The target is the core-binding (CB) domain of tyrosine recombinase XerC from Staphylococcus aureus.

Target sequence: MNHIQDAFLNTLKVERNFSEHTLKSYQDDLIQFNQFLEQEHLELNTFEYRDARNYLSYLYSNHLKRTSVSRKISTLRTFYEYWM

Starting minibinder sequence: QKMPNAFKTLKDLRKVRRQLIKKQYKNDMGEEEEEDEDEDEDEDEDEEEDLSTLKGYVKYLKEKAKGGDPKYKELLKETEEEVKELEEEIKEKQ

Predicted complex (target, then binder):
Amino acid sequence: MNHIQDAFLNTLKVERNFSEHTLKSYQDDLIQFNQFLEQEHLELNTFEYRDARNYLSYLYSNHLKRTSVSRKISTLRTFYEYWM
Amino acid sequence: QKMPNAFKTLKDLRKVRRQLIKKQYKNDMGEEEEEDEDEDEDEDEDEEEDLSTLKGYVKYLKEKAKGGDPKYKELLKETEEEVKELEEEIKEKQ
Repeated sequence: MNHIQDAFLNTLKVERNFSEHTLKSYQDDLIQFNQFLEQEHLELNTFEYRDARNYLSYLYSNHLKRTSVSRKISTLRTFYEYWM
Repeated sequence: QKMPNAFKTLKDLRKVRRQLIKKQYKNDMGEEEEEDEDEDEDEDEDEEEDLSTLKGYVKYLKEKAKGGDPKYKELLKETEEEVKELEEEIKEKQ
């Protein structure tokens, strides 16, 4: 888990009063994202539109439903909004 | 706090989910595949037109969600979020 991602999760815990269950969900989404980044030799700070399209394909190939895919994309958007 | 690419990445991720929702709207209207309108797309960046499209989909989904189908309720929530985010993005450019 990247240092910035850990800080993000801690911020959600402290400021948003998220339950441990909800934080686990965000954490799992980031772990899966990190697996994709590692597999494709990508970095957090160079992730761009084409990579995001490929991430969708990756998630669908792992048999995720559209709502799960959409939720995982929402986690990433929240993370990059935090990092920005 | 220097994130030369984080803002761009955020924009790209918003664009991706918007495209997912637009595709679902086309499927709900009975269109199968996208057509050959691969316009050259500045038009992909016609945010005002996209906003109008997504707001129309919100209306459709509100009617469908009245039946209690959780599929439509979830899609409605996602589409309303996307409308809010697109409105914010447009406002930031003004």

All structures and effects of sequence changes described here are computed predictions, not measurements.

Problem 1. In the starting design, the first lead, Thr9 of helix 1 hydrogen-bonds to the backbone of target Phe47 and rests against Phe47 and Tyr80. What does changing threonine 9 to serine do?

Solution. The mutant is predicted to bind more weakly and is set aside. Serine keeps the same partners, but binder Asn5 loses its hydrogen bond to target Asn45. Threonine's extra methyl group may help seat this end of the helix.

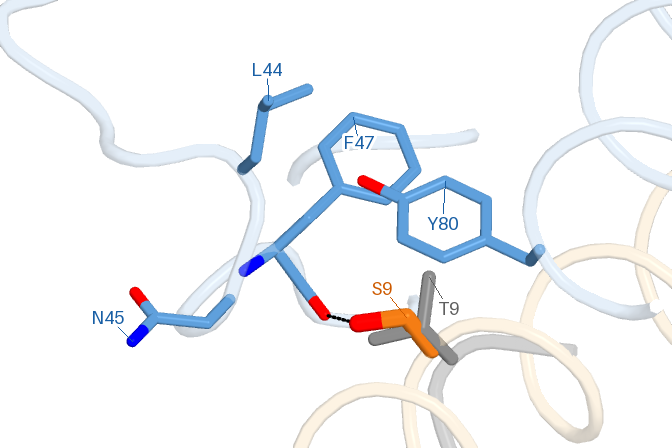
Threonine 9 (gray) to serine (orange), with target Leu44, Asn45, Phe47 and Tyr80 in blue. Each close-up shows one of several predicted models, with close polar atoms joined by dashes; a bond that most other predictions lack is treated as absent in the text.

Problem 2. At the same site against target Phe47 and Tyr80, how does threonine 9 to glutamate fare?

Solution. It is a far poorer predicted binder, and the lead stands. No reliable binding arrangement emerges. A long, charged side chain probably fits badly where a small hydroxyl meets the target backbone among aromatic rings.

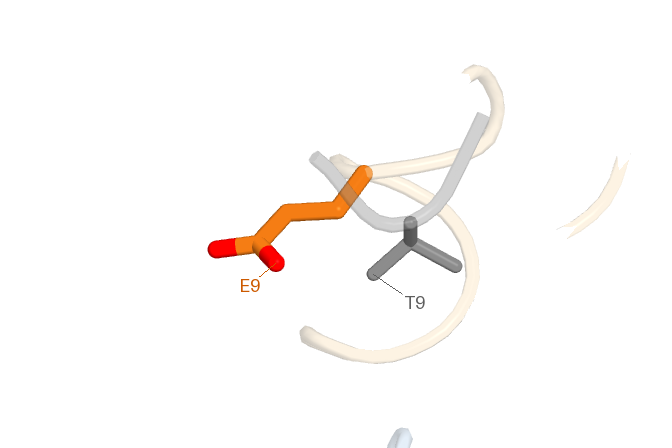
Threonine 9 to glutamate, with the old binder overlaid on the new pose.

Problem 3. A mutant combines threonine 9 to alanine, arginine 14 to lysine and leucine 86 to glutamate. Thr9 bonds to target Phe47, Arg14 in helix 1 touches target Arg77, and Leu86 in helix 3 has no consistent target contact. What follows?

Solution. Predicted binding is far weaker, so none is kept. The binder cannot be placed with confidence. Alanine's lack of a hydroxyl is a plausible cause, but the three effects cannot be separated.

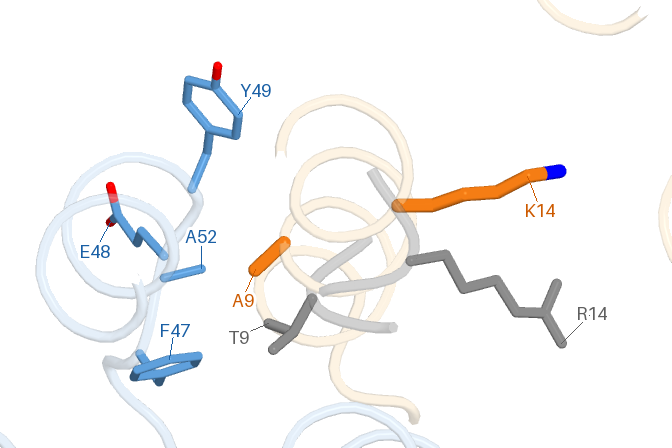
Threonine 9 to alanine and arginine 14 to lysine, the old binder overlaid on the new pose, with target Phe47, Glu48, Tyr49 and Ala52.

Problem 4. Binder Ala6, early in helix 1, touches target Met84. What is the effect of alanine 6 to leucine?

Solution. Predicted binding is about the same, and alanine stays. Leucine reaches target Tyr80 and Trp83 as well as Met84, while binder Asn5 loses its bond to target Asn45. The gain and loss may cancel.

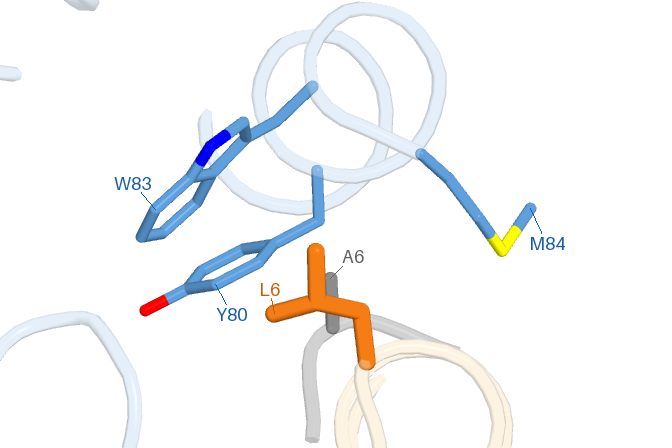
Alanine 6 to leucine, with target Tyr80, Trp83 and Met84.

Problem 5. Binder Asn5 bonds to the backbone of target Asn45. In helix 3, Glu78 forms a salt bridge with target Arg66 and a hydrogen bond with Ser70, while binder Glu82 pairs with target Arg77. What comes of asparagine 5 to tyrosine, glutamate 78 to serine and glutamate 82 to tryptophan together?

Solution. This mutant is predicted to bind far more weakly and is dropped. Its position on the target is uncertain. Removing two acids that face arginines is probably costly, though no single replacement can be blamed.

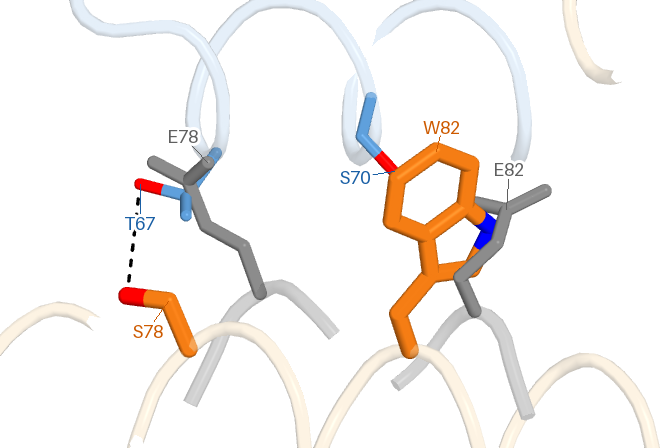
Glutamate 78 to serine and glutamate 82 to tryptophan, the old binder overlaid on the new pose, with target Thr67 and Ser70.

Problem 6. Binder Glu85 in helix 3 also forms a salt bridge with target Arg77. How does glutamate 85 to aspartate compare?

Solution. It is a better predicted binder and becomes the current lead. Asp85 keeps the salt bridge, despite lying near the like charge of target Glu81, and binder Glu78 gains a hydrogen bond to target Ser74. The shorter acid may let helix 3 settle more favorably.

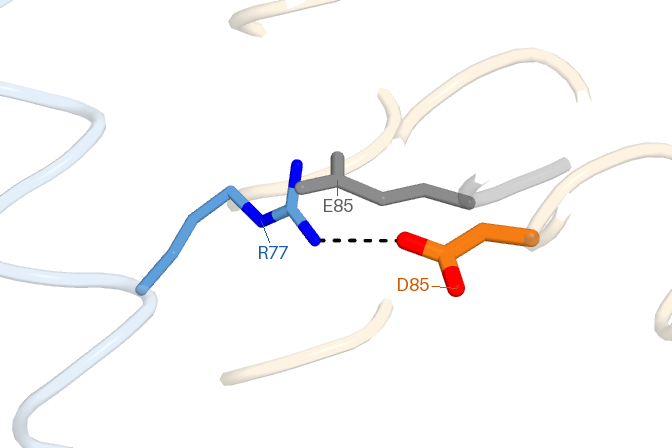
Glutamate 85 to aspartate, with target Arg77.

Problem 7. Lys2 in the binder's opening loop grazes target Trp83. In helix 1, Phe7 lies against target Met84, and Val16 against target Tyr49 and Leu56. What happens with lysine 2 to serine, phenylalanine 7 to glutamate and valine 16 to isoleucine?

Solution. The mutant is predicted to bind more tightly, and all three replacements carry forward. Ser2 has no lasting contact, Glu7 still meets target Met84, and Ile16 touches target Tyr49, Ala52, Arg53, Leu56 and Ile73. Fuller packing of this largely hydrophobic patch is a likely reason, although isoleucine is not tested alone.

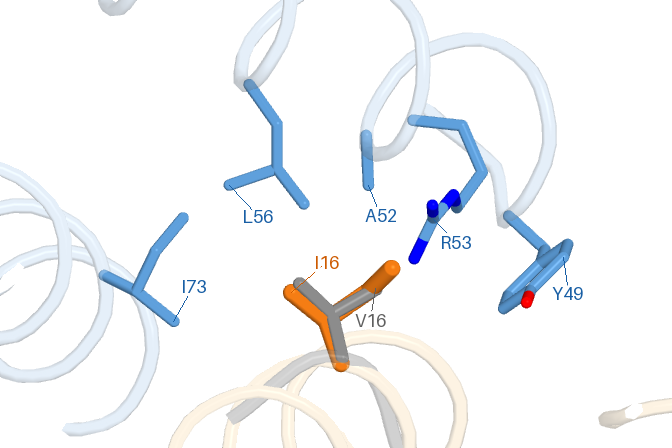
Valine 16 to isoleucine, with target Tyr49, Ala52, Arg53, Leu56 and Ile73.

Problem 8. Arg17 in helix 1 hydrogen-bonds to target Ser74 and lies along target Arg77. Binder Gln24, further along, bonds to target Arg66, which Glu35 in a binder loop brushes. What results from arginine 17 to tryptophan, glutamine 24 to aspartate and glutamate 35 to tyrosine?

Solution. The result is a far poorer predicted binder, leaving the current lead in place. No dependable complex is modelled. A bulky ring at 17 or lost hydrogen bonds could be responsible, but the cause is not isolated.

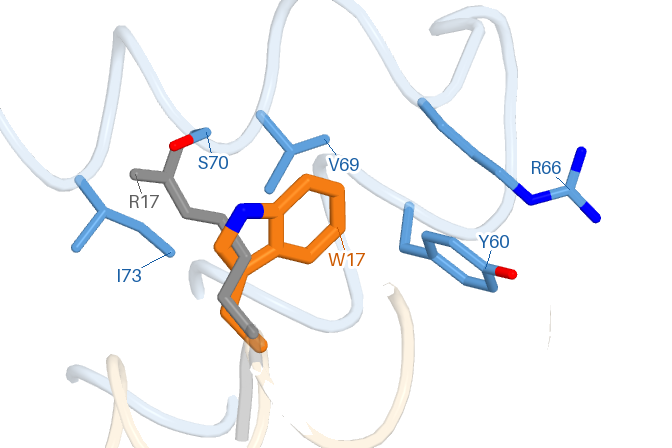
Arginine 17 to tryptophan, the old binder overlaid on the new pose, with target Tyr60, Arg66, Val69, Ser70 and Ile73.

Problem 9. Binder Arg17 bonds to target Ser74 but sits near the positive charge of target Arg77. What does arginine 17 to leucine do alone?

Solution. The mutant is predicted to bind more weakly, so arginine remains. Leucine touches target Ser70, Ile73, Ser74 and Arg77, but its side chain cannot hydrogen-bond, and binder Asp12 also loses its bond to target Tyr49. Arginine's polar contact seems to outweigh any repulsion.

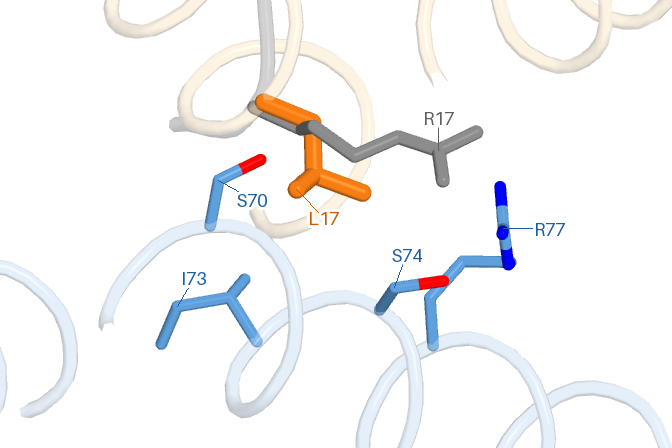
Arginine 17 to leucine, with target Ser70, Ile73, Ser74 and Arg77.

Problem 10. Met3 in the binder's opening loop rests on target Met84. How does methionine 3 to proline turn out?

Solution. Proline makes a poorer predicted binder and is not kept. It touches target Asn45 and Trp83, and binder Gln1 and Ser2 gain contacts with Trp83. These contacts do not explain the decline.

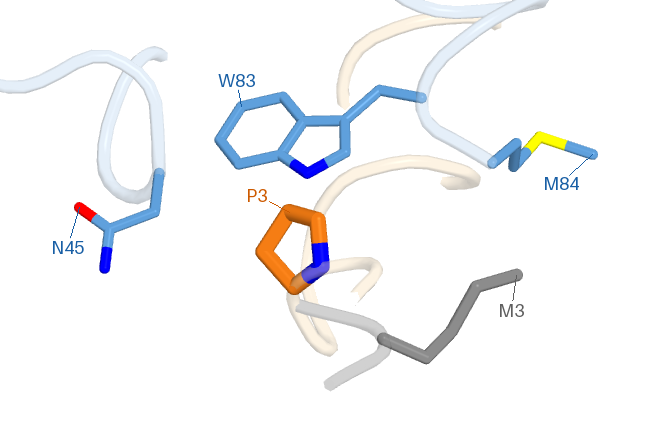
Methionine 3 to proline, with target Asn45, Trp83 and Met84.

Problem 11. Binder Asn27, late in helix 1, only just reaches target Arg66. What about asparagine 27 to isoleucine?

Solution. Tighter binding is predicted, and this mutant becomes the current lead. Binder Ile27 and Glu34 now press against target Arg66, while binder Leu20 bonds to it through the backbone and touches target Ile73. Isoleucine may support the arginine's hydrocarbon stem and so position its charged tip.

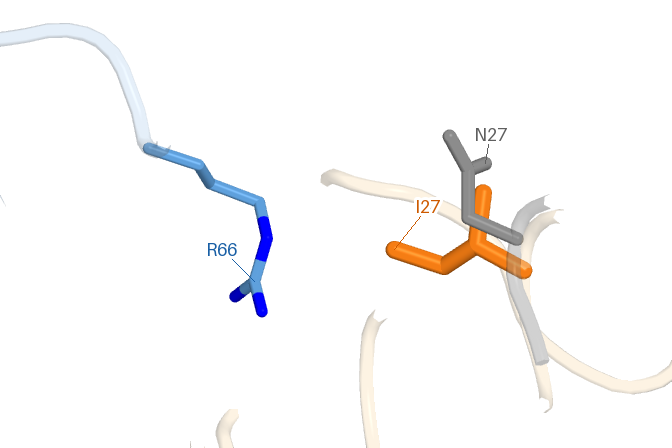
Asparagine 27 to isoleucine, with target Arg66.

Problem 12. In the current lead, Glu78 of helix 3 hydrogen-bonds to target Ser70. What does glutamate 78 to aspartate bring?

Solution. Predicted binding hardly changes, and glutamate is retained. Asp78 only skims target Ser70 and Ser74, but binder Glu74 gains a salt bridge with target Arg71, which may compensate.

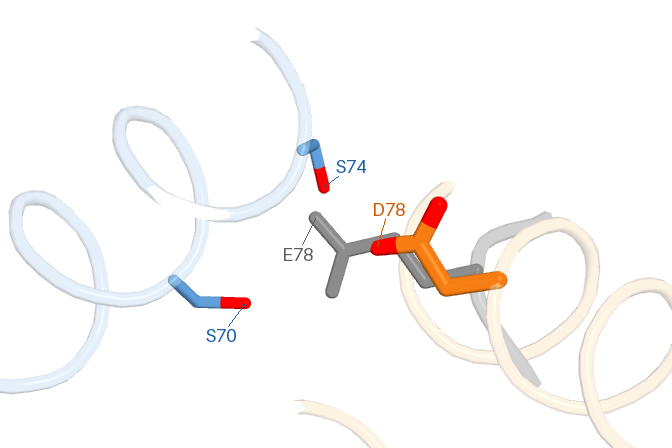
Glutamate 78 to aspartate, with target Ser70 and Ser74.

Problem 13. Along helix 1, Glu7 touches target Met84, Lys15 grazes target Tyr49 and Lys23 leans on target Arg66. What is the combined effect of glutamate 7 to phenylalanine, lysine 15 to valine and lysine 23 to glutamine?

Solution. The mutant is predicted to bind far more weakly and is discarded. All three positions keep their partners, and Gln23 adds a hydrogen bond to Arg66. Binder Ala6 loses target Trp83 and Met84, and binder Leu20 its bond to Arg66, but these shifts do not clearly account for so large a drop.

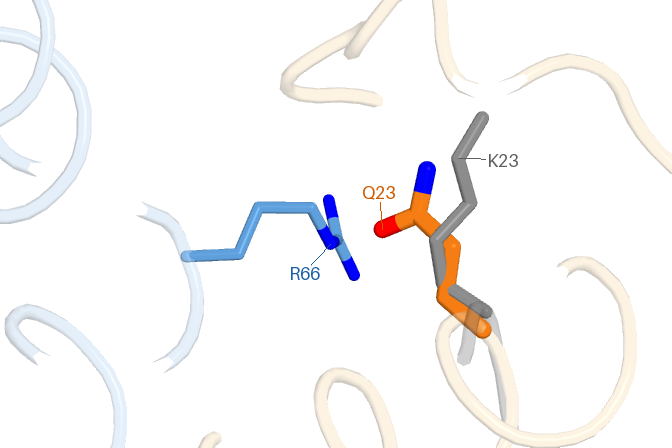
Lysine 23 to glutamine, with target Arg66.

Problem 14. Asp40, in the binder's acidic loop, hydrogen-bonds to target Tyr49, forms a salt bridge with Arg50 and touches Arg53. How does aspartate 40 to tyrosine compare?

Solution. The two are about equal as predicted binders, so aspartate stays. Tyr40 lies against target Arg53, Leu56 and Tyr60 and hydrogen-bonds to Arg53, Tyr60 and Arg66, while binder Asp38 loses its bonds to those arginines. The loop appears to trade one set of contacts for another.

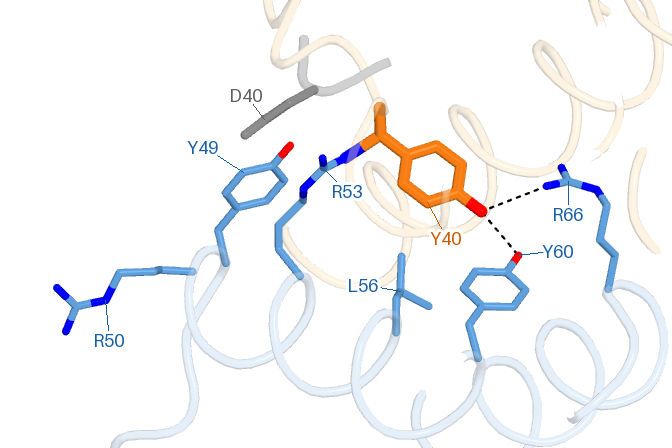
Aspartate 40 to tyrosine, with target Tyr49, Arg50, Arg53, Leu56, Tyr60 and Arg66.

Problem 15. Binder Leu13 in helix 1 sits against target Leu76, Arg77 and Tyr80. What follows from leucine 13 to tryptophan?

Solution. Weaker binding is predicted, and leucine is kept. Tryptophan additionally reaches target Phe33, Phe47, Ala52, Tyr55 and Ile73, but binder Ile16 loses target Leu56 and Ile73. The large ring probably gains its contacts at its neighbor's expense.

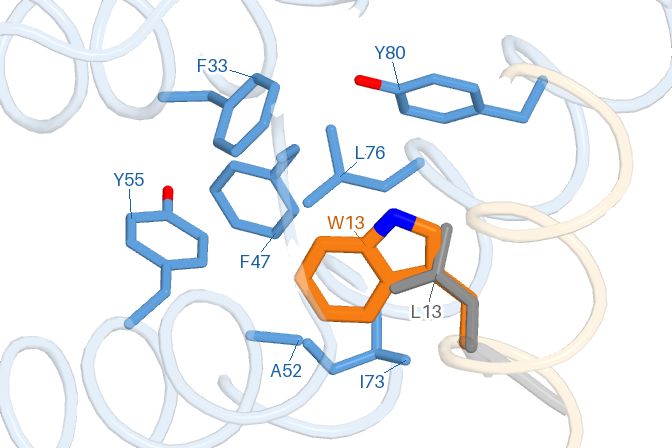
Leucine 13 to tryptophan, with target Phe33, Phe47, Ala52, Tyr55, Ile73, Leu76 and Tyr80.

Problem 16. In the current lead, loop residue Met3 contacts target Asn45 and Trp83. What does methionine 3 to arginine do?

Solution. The mutant is predicted to bind about as tightly, and the lead is unchanged. Arg3 rests on target Met84 instead, suggesting that this loop can accommodate either long, flexible side chain.

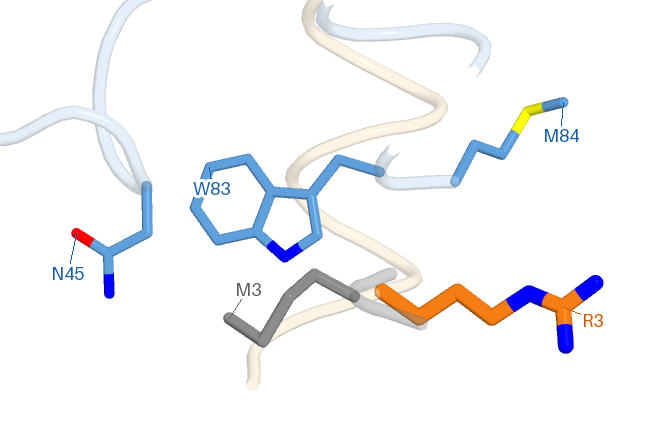
Methionine 3 to arginine, with target Asn45, Trp83 and Met84.

Problem 17. Binder Asp12 in helix 1 touches target Tyr49 and hydrogen-bonds to its backbone. How does aspartate 12 to serine fare?

Solution. Predicted binding is essentially level, and aspartate remains. Serine touches Tyr49 without the hydrogen bond. Either that bond adds little, or new contacts from binder Ser2 to target Trp83 and Met84 offset its loss.

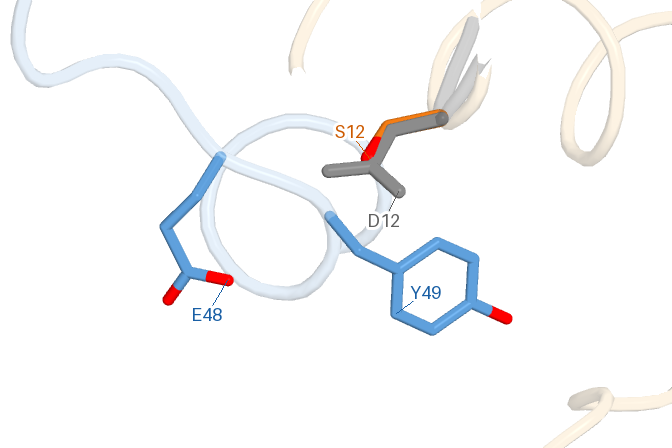
Aspartate 12 to serine, with target Glu48 and Tyr49.

The best design overall is the mutant of Problem 11, a far better predicted binder than the start, with a confidently modelled interface. It carries lysine 2 to serine, phenylalanine 7 to glutamate, valine 16 to isoleucine, asparagine 27 to isoleucine and glutamate 85 to aspartate.

Final sequence: QSMPNAEKTLKDLRKIRRQLIKKQYKIDMGEEEEEDEDEDEDEDEDEEEDLSTLKGYVKYLKEKAKGGDPKYKELLKETEEEVKDLEEEIKEKQ

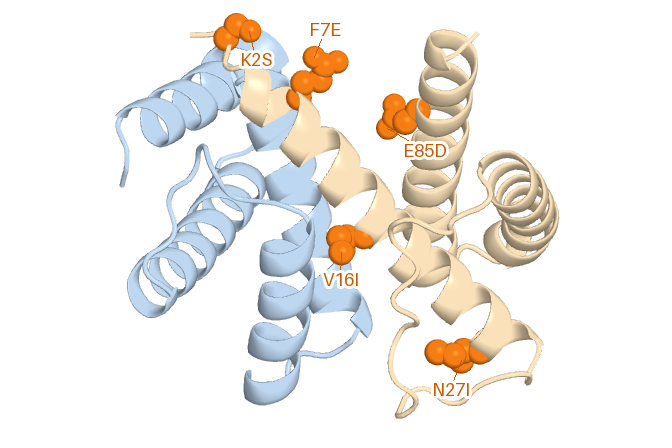
The final complex, with the target pale blue, the binder pale orange and side chains that differ from the start as orange spheres.

Against this target, the predictions favor a first helix with medium-sized aliphatic side chains: Leu13 against target Leu76 and Tyr80, Ile16 and Leu20 against target Leu56 and Ile73, and Ile27 against target Arg66. They also favor two polar anchors, Thr9 for the backbone of target Phe47 and Arg17 for target Ser74. Acids complement the target's arginines, with binder Glu82 and the shorter Asp85 facing Arg77, and the acidic loop facing Arg50, Arg53 and Arg66.

Binder positions 6, 12, 40 and 78 each tolerate the one alternative tried. The predictions disfavor serine or glutamate at 9, tryptophan at 13, leucine at 17 and proline at 3. Removing the acids at 78 and 82 together also looks risky, though that is tested only alongside a third replacement. Extra contacts alone do not ensure tighter predicted binding, particularly when they displace existing packing or a polar anchor.